Tuning a minibinder against a sigma-70 factor

The target is an RNA polymerase sigma-70 factor from Cytophagales, one of the proteins that direct bacterial RNA polymerase to promoters.

Target sequence: MLPVMKEKLVETIGALQQDSVAAFELLYKSYEARLFAFSYKLVQDKEEAAEVVQEVFIKLWEKRHFLDPEQNFDGYLFQIARNLVYNKARRRVYEFAFNKYLAEQEVYATATEDAMAFEEISRLLEEVYNTLPPVRKKVFMMSRIEGLSNSEIAAQLNTSSSNIENHINKAIKAIKEKFKTYEIIYVLLLLHAAQYATSASCQI

Starting minibinder, 69 residues: PSEEYKFLKKISLDVGRKILENTDKPRTRDTTKIIVDMVEDEDTTLEELIIYFAILVVAESIVMYRLSQ

Backbone model:
């Protein structure tokens, strides 16, 4: 309704950089409703959405001296909001996993351990690929890696789209079953998610 | 589906898209596409979705680390 105009926005950001509380309050009033609506659509919880808005403006105040008034300020604020929502999602994942798997595991991970865990997942996928019937492997690769539609694959292989869909569904099921049998990978991934959630509080 | 499921699914897809936009490594891209497919599968359970989200977070960390070098 009464948004800060572009010229006035640059002036207001400049005043914020000079520690103006009035500029801070004006920016808060100008963006509060939009940031709340954005956050609420993603977290679907009024208290959490309000927390995101508050955290965005705390971050803005802390970083006010590093802002460029000529750059996309709207994009900057909403990127902070998006990152905070991602962190809430990671914390929810951790809380659920912790309650389900108990917290007896050491919570340490490094970039090297992350790369090793992801490489193991890639190796598992390759293992599944190599166990699929040749036609199913071909269909799955055409669909998921090459990006062909079911109808395009069906035409090239002279078969029906519903047969192609059946091959894809069975390939997905095989992958899911393989993941169920690798419980240690679950634990390693959950430990990484827990480590990331606890250490990510300082990152934006 | 629960609100927790809907939220986690949406965030997982967003992380997957970020990975795909920022990686030039074929193996990372291919693996990410497959995990996203499993997130999108309507038969995916909440327990499975948690695992897929964790995988995507690890992949995102690797991609962002490589971009920072």
């Amino acid at each position: 309704m009464l948004p800060v105009m572009k010229e006035k926005l640059v002036e207001t950001i400049g005043a914020l950089q000079q520690d103006s509380v009035a500029a801070f309050e004006l920016l808060y009033k100008s963006y509060e409703a939009r940031l709340f609506a954005f956050s609420y659509k993603l977290v679907q919880d009024k208290e959490e959405a309000a927390e995101v808005v508050q955290e965005v403006f705390i971050k803005l105040w802390e970083k006010r001296h590093f802002l460029d008034p000529e750059q996309n300020f709207d994009g900057y604020l909403f990127q902070i909001a998006r990152n905070l929502v991602y962190n809430k999602a990671r914390r929810r994942v951790y809380e659920f996993a912790f309650n389900k798997y108990l917290a007896e595991q050491e919570v340490y991970a490094t970039a090297t351990e992350d790369a090793m865990a992801f490489e193991e997942i890639s190796r598992l996928l390759e293992e599944v690929y190599n166990t699929l019937p040749p036609v199913r492997k071909k269909v799955f690769m055409m669909s998921r890696i090459e990006g062909l539609s079911n109808s395009e694959i069906a035409a090239q292989l002279n078969t029906s789209s519903s047969n192609i869909e059946n091959h894809i569904n069975k390939a997905i099921k095989a992958i899911k079953e393989k993941f169920k049998t690798y419980e240690i990978i679950y634990v390693l991934l959950l430990l990484h998610a827990a480590q990331y959630a606890t250490s990510a509080s300082c990152q934006i | 589906p629960s609100e927790e499921y809907k939220f986690l699914k949406k965030i997982s897809l967003d992380v997957g898209r970020k990975i795909l936009e920022n990686t030039d490594k074929p193996r990372t891209r291919d693996t990410t596409k497959i995990i996203v497919d499993m997130v999108e599968d309507e038969d995916t359970t909440l327990e499975e979705l948690i695992i897929y989200f964790a995988i995507l977070v690890v992949a995102e960390s690797i991609v962002m680390y490589r971009l920072s070098q």

The site is helical, drawing on target residues from Y86 to Y129, F140 to I145, and I172 to L188. All structures and binding effects here are computed estimates that experiments would have to confirm. Each round mutates the running best, initially the starting design, and is compared with it.

Problem 1. What does I50E, in binder helix 3, do?

Solution. Predicted affinity rises, and I50E is kept. The starting design cannot be placed reliably on the target, whereas the new E50 lies against target R90 and Y94, forming a salt bridge with the arginine and a hydrogen bond to the tyrosine. These interactions, impossible for isoleucine, probably help anchor the binder.

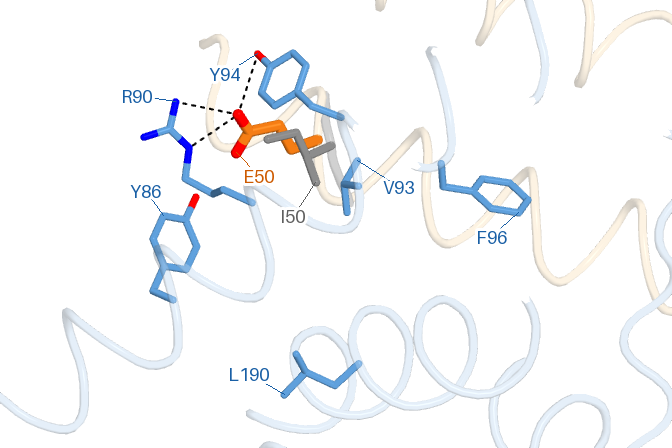
I50E near target R90 and Y94, with the old side chain gray, the new one orange and target residues blue. These views use one predicted model apiece and draw its polar contacts as dashes; only those that persist from model to model count as bonds in the text.

Problem 2. How does M38L, in helix 2, fare?

Solution. It raises predicted affinity and joins the running best. Methionine touches target I175 and F179; leucine keeps both and adds K176. A less flexible hydrophobic side chain may fit this patch more neatly.

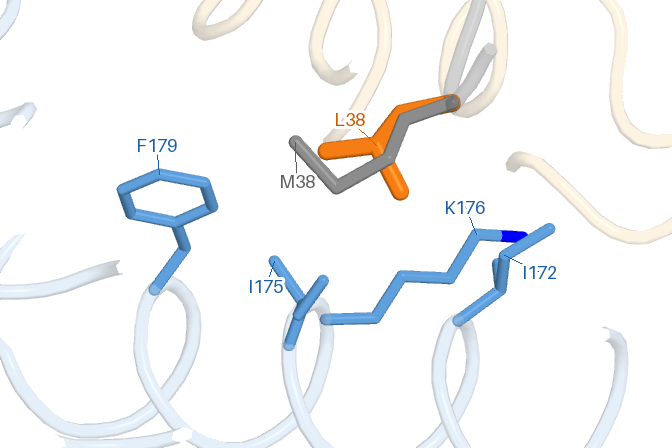
M38L beside target I172, I175, K176 and F179.

Problem 3. What follows from D37A+V58T, in helices 2 and 3?

Solution. Predicted affinity rises, so both carry forward. Binder A37 still rests on target R144, without the aspartate's salt bridge. Binder T58 loses valine's contact with target L190 but stays against D114, an acid that may suit its hydroxyl. Elsewhere, binder K33 settles against target I145, and binder K18 loses its salt bridge to target E106. Neither mutation can be credited alone.

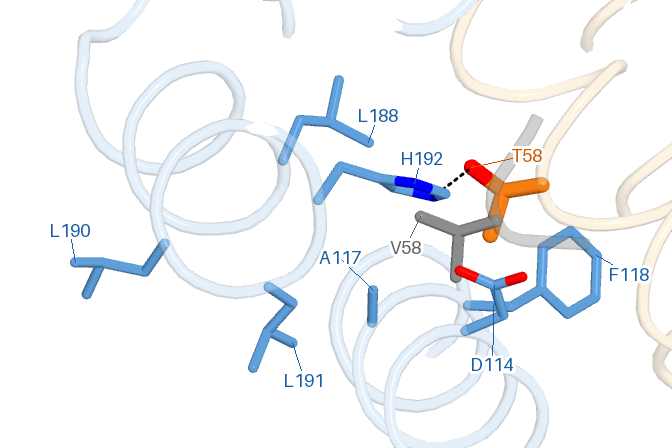
V58T among target D114, F118 and L190.

Problem 4. What about E48K+F53L, both in helix 3?

Solution. Predicted affinity falls steeply, and the pair is dropped. Binder E48 forms salt bridges with target K176 and K180, which the like-charged lysine only grazes. Binder F53 nestles among target Y94, A97, F98 and Y101, while leucine reaches just V93. New hydrogen bonds elsewhere apparently cannot compensate, and either mutation could be responsible.

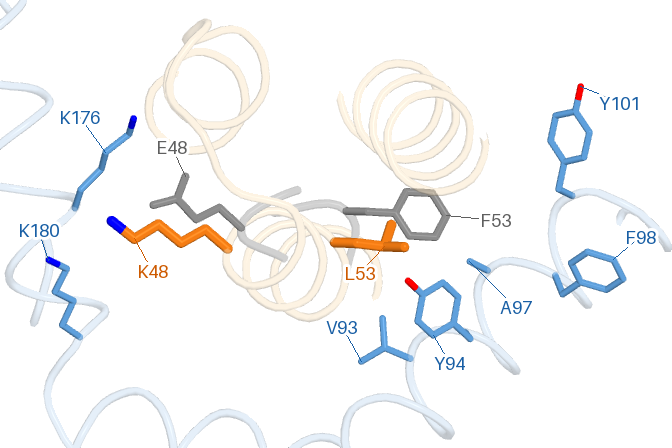
E48K+F53L with target V93, Y94, F98, Y101, K176 and K180.

Problem 5. Does K33H, in helix 2, make a difference?

Solution. Predicted affinity is about level, so the binder keeps K33. Lysine touches target I145 and hydrogen-bonds to its backbone. Histidine gives up that bond but lies against both R144 and I145, plausibly an even trade.

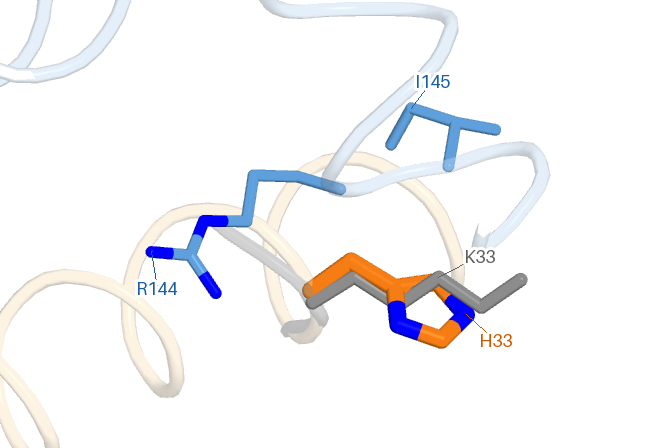
K33H next to target R144 and I145.

Problem 6. Where does D43L+I55L, in a loop and helix 3, lead?

Solution. To a fall in predicted affinity, and neither is kept. Binder position 43 only skims target K176 with either side chain. At 55, leucine retains target I121 and F179 but loses F118, and binder I35 also parts from F179. Isoleucine's branching may fit better here, though the mutations are not tested separately.

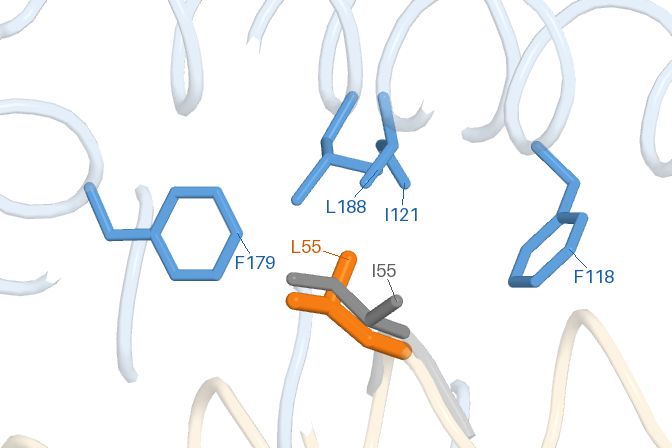
I55L among target F118, I121 and F179.

Problem 7. What is the effect of I34W, in helix 2?

Solution. A large fall in predicted affinity leaves the running best unchanged. Isoleucine sits among target L125, Y129, F140 and I175. Tryptophan loses I175, and binder E48 loses its salt bridge to target K180. The bulky ring probably shifts the binder, despite some new contacts elsewhere.

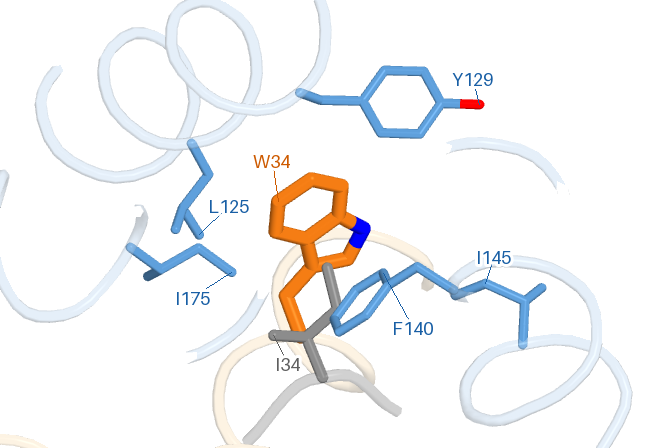
I34W with target L125, Y129, F140 and I175.

Problem 8. How does the design respond to E60Y+M64Q, in helix 3?

Solution. Predicted affinity hardly moves, and the pair is set aside. Neither glutamate nor tyrosine at binder position 60 has a lasting target contact. Glutamine at 64 reaches target Y108, which methionine does not, but with no evident benefit.

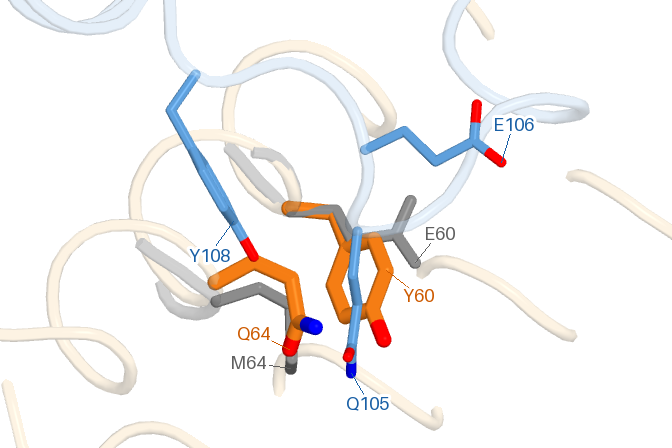
E60Y+M64Q near target Q105, E106 and Y108.

Problem 9. What happens with E50P?

Solution. Predicted affinity falls sharply, so binder E50 stays. Glutamate contacts target R90 and Y94, pairing with the arginine's charge; with proline, the binder no longer has a reliable placement. Proline removes the charge and may also distort helix 3.

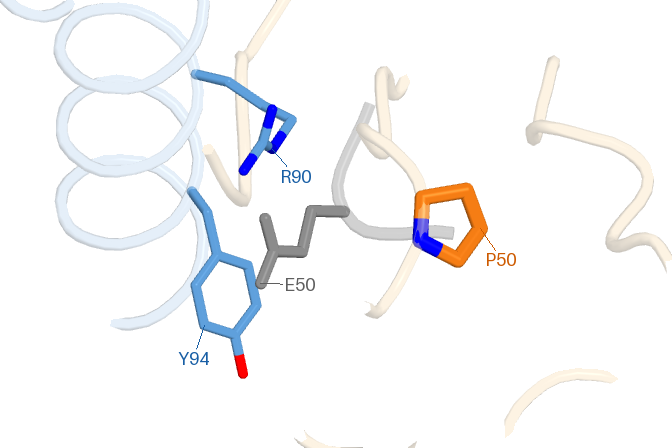
E50P laid onto the earlier design's pose, beside target R90 and Y94.

Problem 10. And F53A?

Solution. The fall in predicted affinity is large, and the mutation is discarded. Phenylalanine's contacts with target Y94, A97, F98 and Y101 vanish, and alanine makes no lasting replacement. A methyl group seems far too small for this aromatic patch.

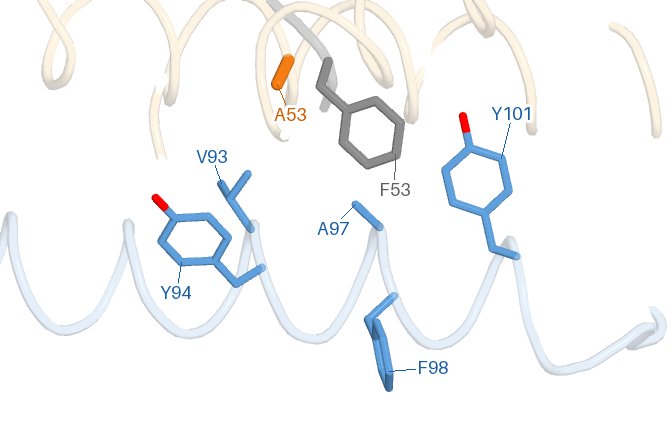
F53A facing target Y94, A97, F98 and Y101.

Problem 11. What does F53L do on its own?

Solution. Predicted affinity falls, and binder F53 remains. Leucine again trades the aromatic patch for target V93, and binder Y65 loses target Y108, so being hydrophobic appears insufficient at 53. The fall is smaller than in round 4, suggesting that E48K does harm of its own there.

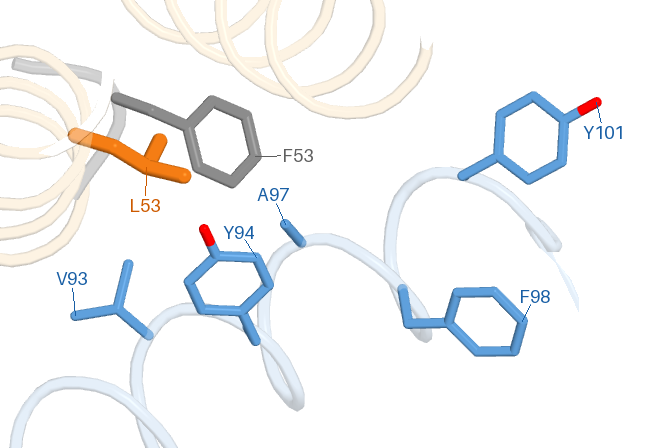
F53L with target V93, Y94, A97, F98 and Y101.

Problem 12. How does E60D compare?

Solution. Predicted affinity is essentially unchanged, and the binder retains E60. Neither acid engages the target steadily, which probably explains the tolerance. The salt bridge from binder E48 to target K180 disappears without apparent cost.

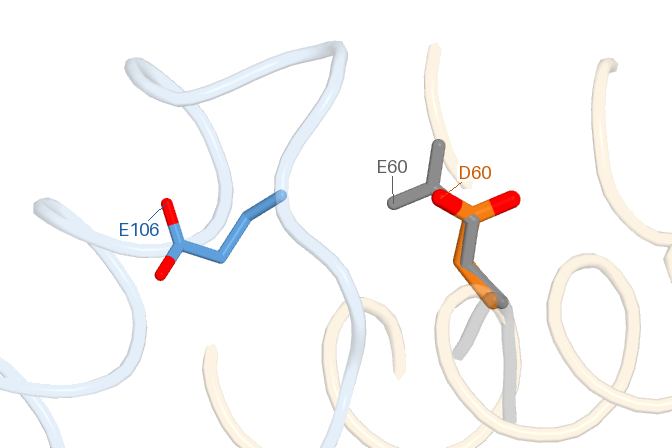
E60D near target E106.

Problem 13. What comes of F53Y+I55Q?

Solution. Predicted affinity falls, and the running best stands. Of phenylalanine's target partners, tyrosine keeps only A97. Glutamine keeps target I121 but loses F118 and F179. Both mutations put polar groups against largely hydrophobic surfaces, a plausible cost that cannot be divided between them.

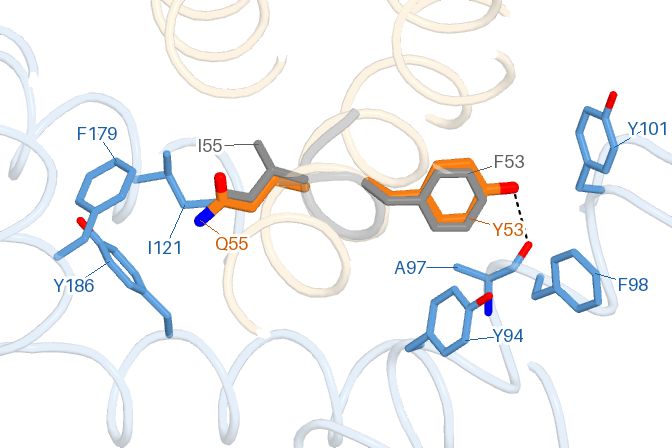
F53Y+I55Q with target Y94, A97, F98, Y101, I121 and F179.

Problem 14. What does I11L, in helix 1, bring?

Solution. Predicted affinity holds roughly steady, and the mutation is not adopted. Isoleucine touches target F98 and Y101, leucine only Y101. This particular contact with F98 seems dispensable.

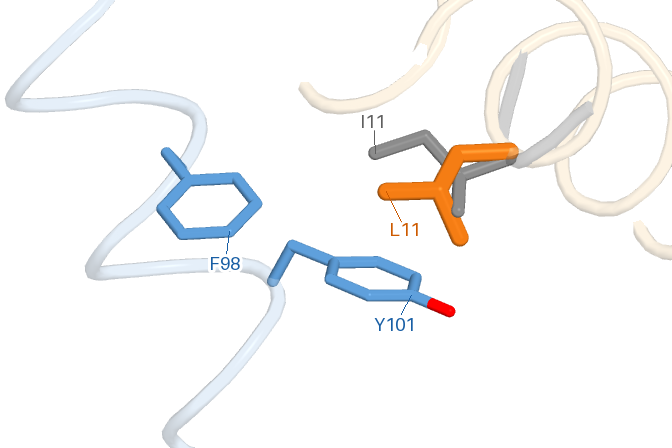
I11L beside target F98 and Y101.

Problem 15. How does D30Y, in helix 2, turn out?

Solution. Predicted affinity falls, so binder D30 stays. Both side chains lie against target I145, so the local contacts do not explain the result. Farther away, binder E4 replaces L8 against target Y94, binder E48 loses target K180, and binder K18 regains target E106, perhaps reflecting a shifted fit.

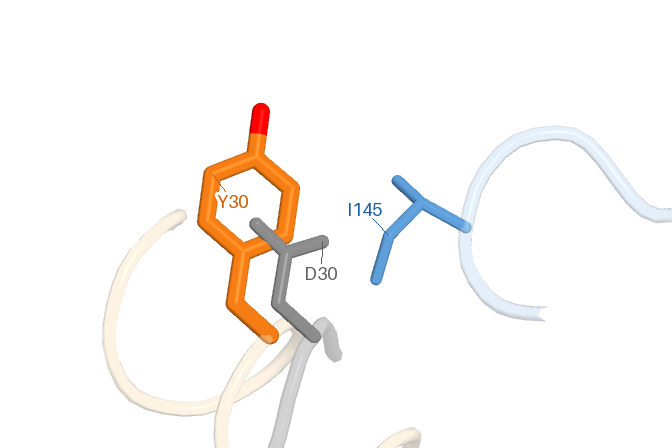
D30Y next to target I145.

The best design overall is I50E+M38L+D37A+V58T, with a confidently modelled interface and predicted affinity far above that of the start.

Final sequence: PSEEYKFLKKISLDVGRKILENTDKPRTRDTTKIIVALVEDEDTTLEELEIYFAILVTAESIVMYRLSQ

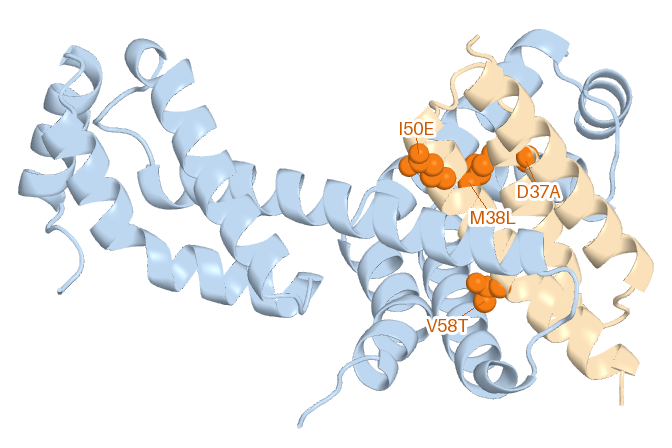
The final complex, with the target pale blue, the binder pale orange and the side chains of I50E+M38L+D37A+V58T as orange spheres.

The predictions favor a hydrophobic interface carried mainly by binder helices 2 and 3. They prefer phenylalanine at 53 against target Y94, A97, F98 and Y101, isoleucine at 34 against target L125, Y129, F140 and I175, and leucine at 38 against target I175 and F179. Isoleucine also seems preferable at 55, facing target F118, I121 and F179, though that evidence comes from paired mutations.

Around this core, they favor glutamate at binder position 50 for target R90, and probably at 48 for target K176 and K180. Binder A37 and T58 are favored as a pair, while positions 11, 33, 60 and 64 tolerate the substitutions tried. The binder changes to avoid, by these predictions, are proline at 50, a smaller side chain at 53, tryptophan at 34 and tyrosine at 30, and probably a positive charge at 48 or added polarity at 53 and 55 together.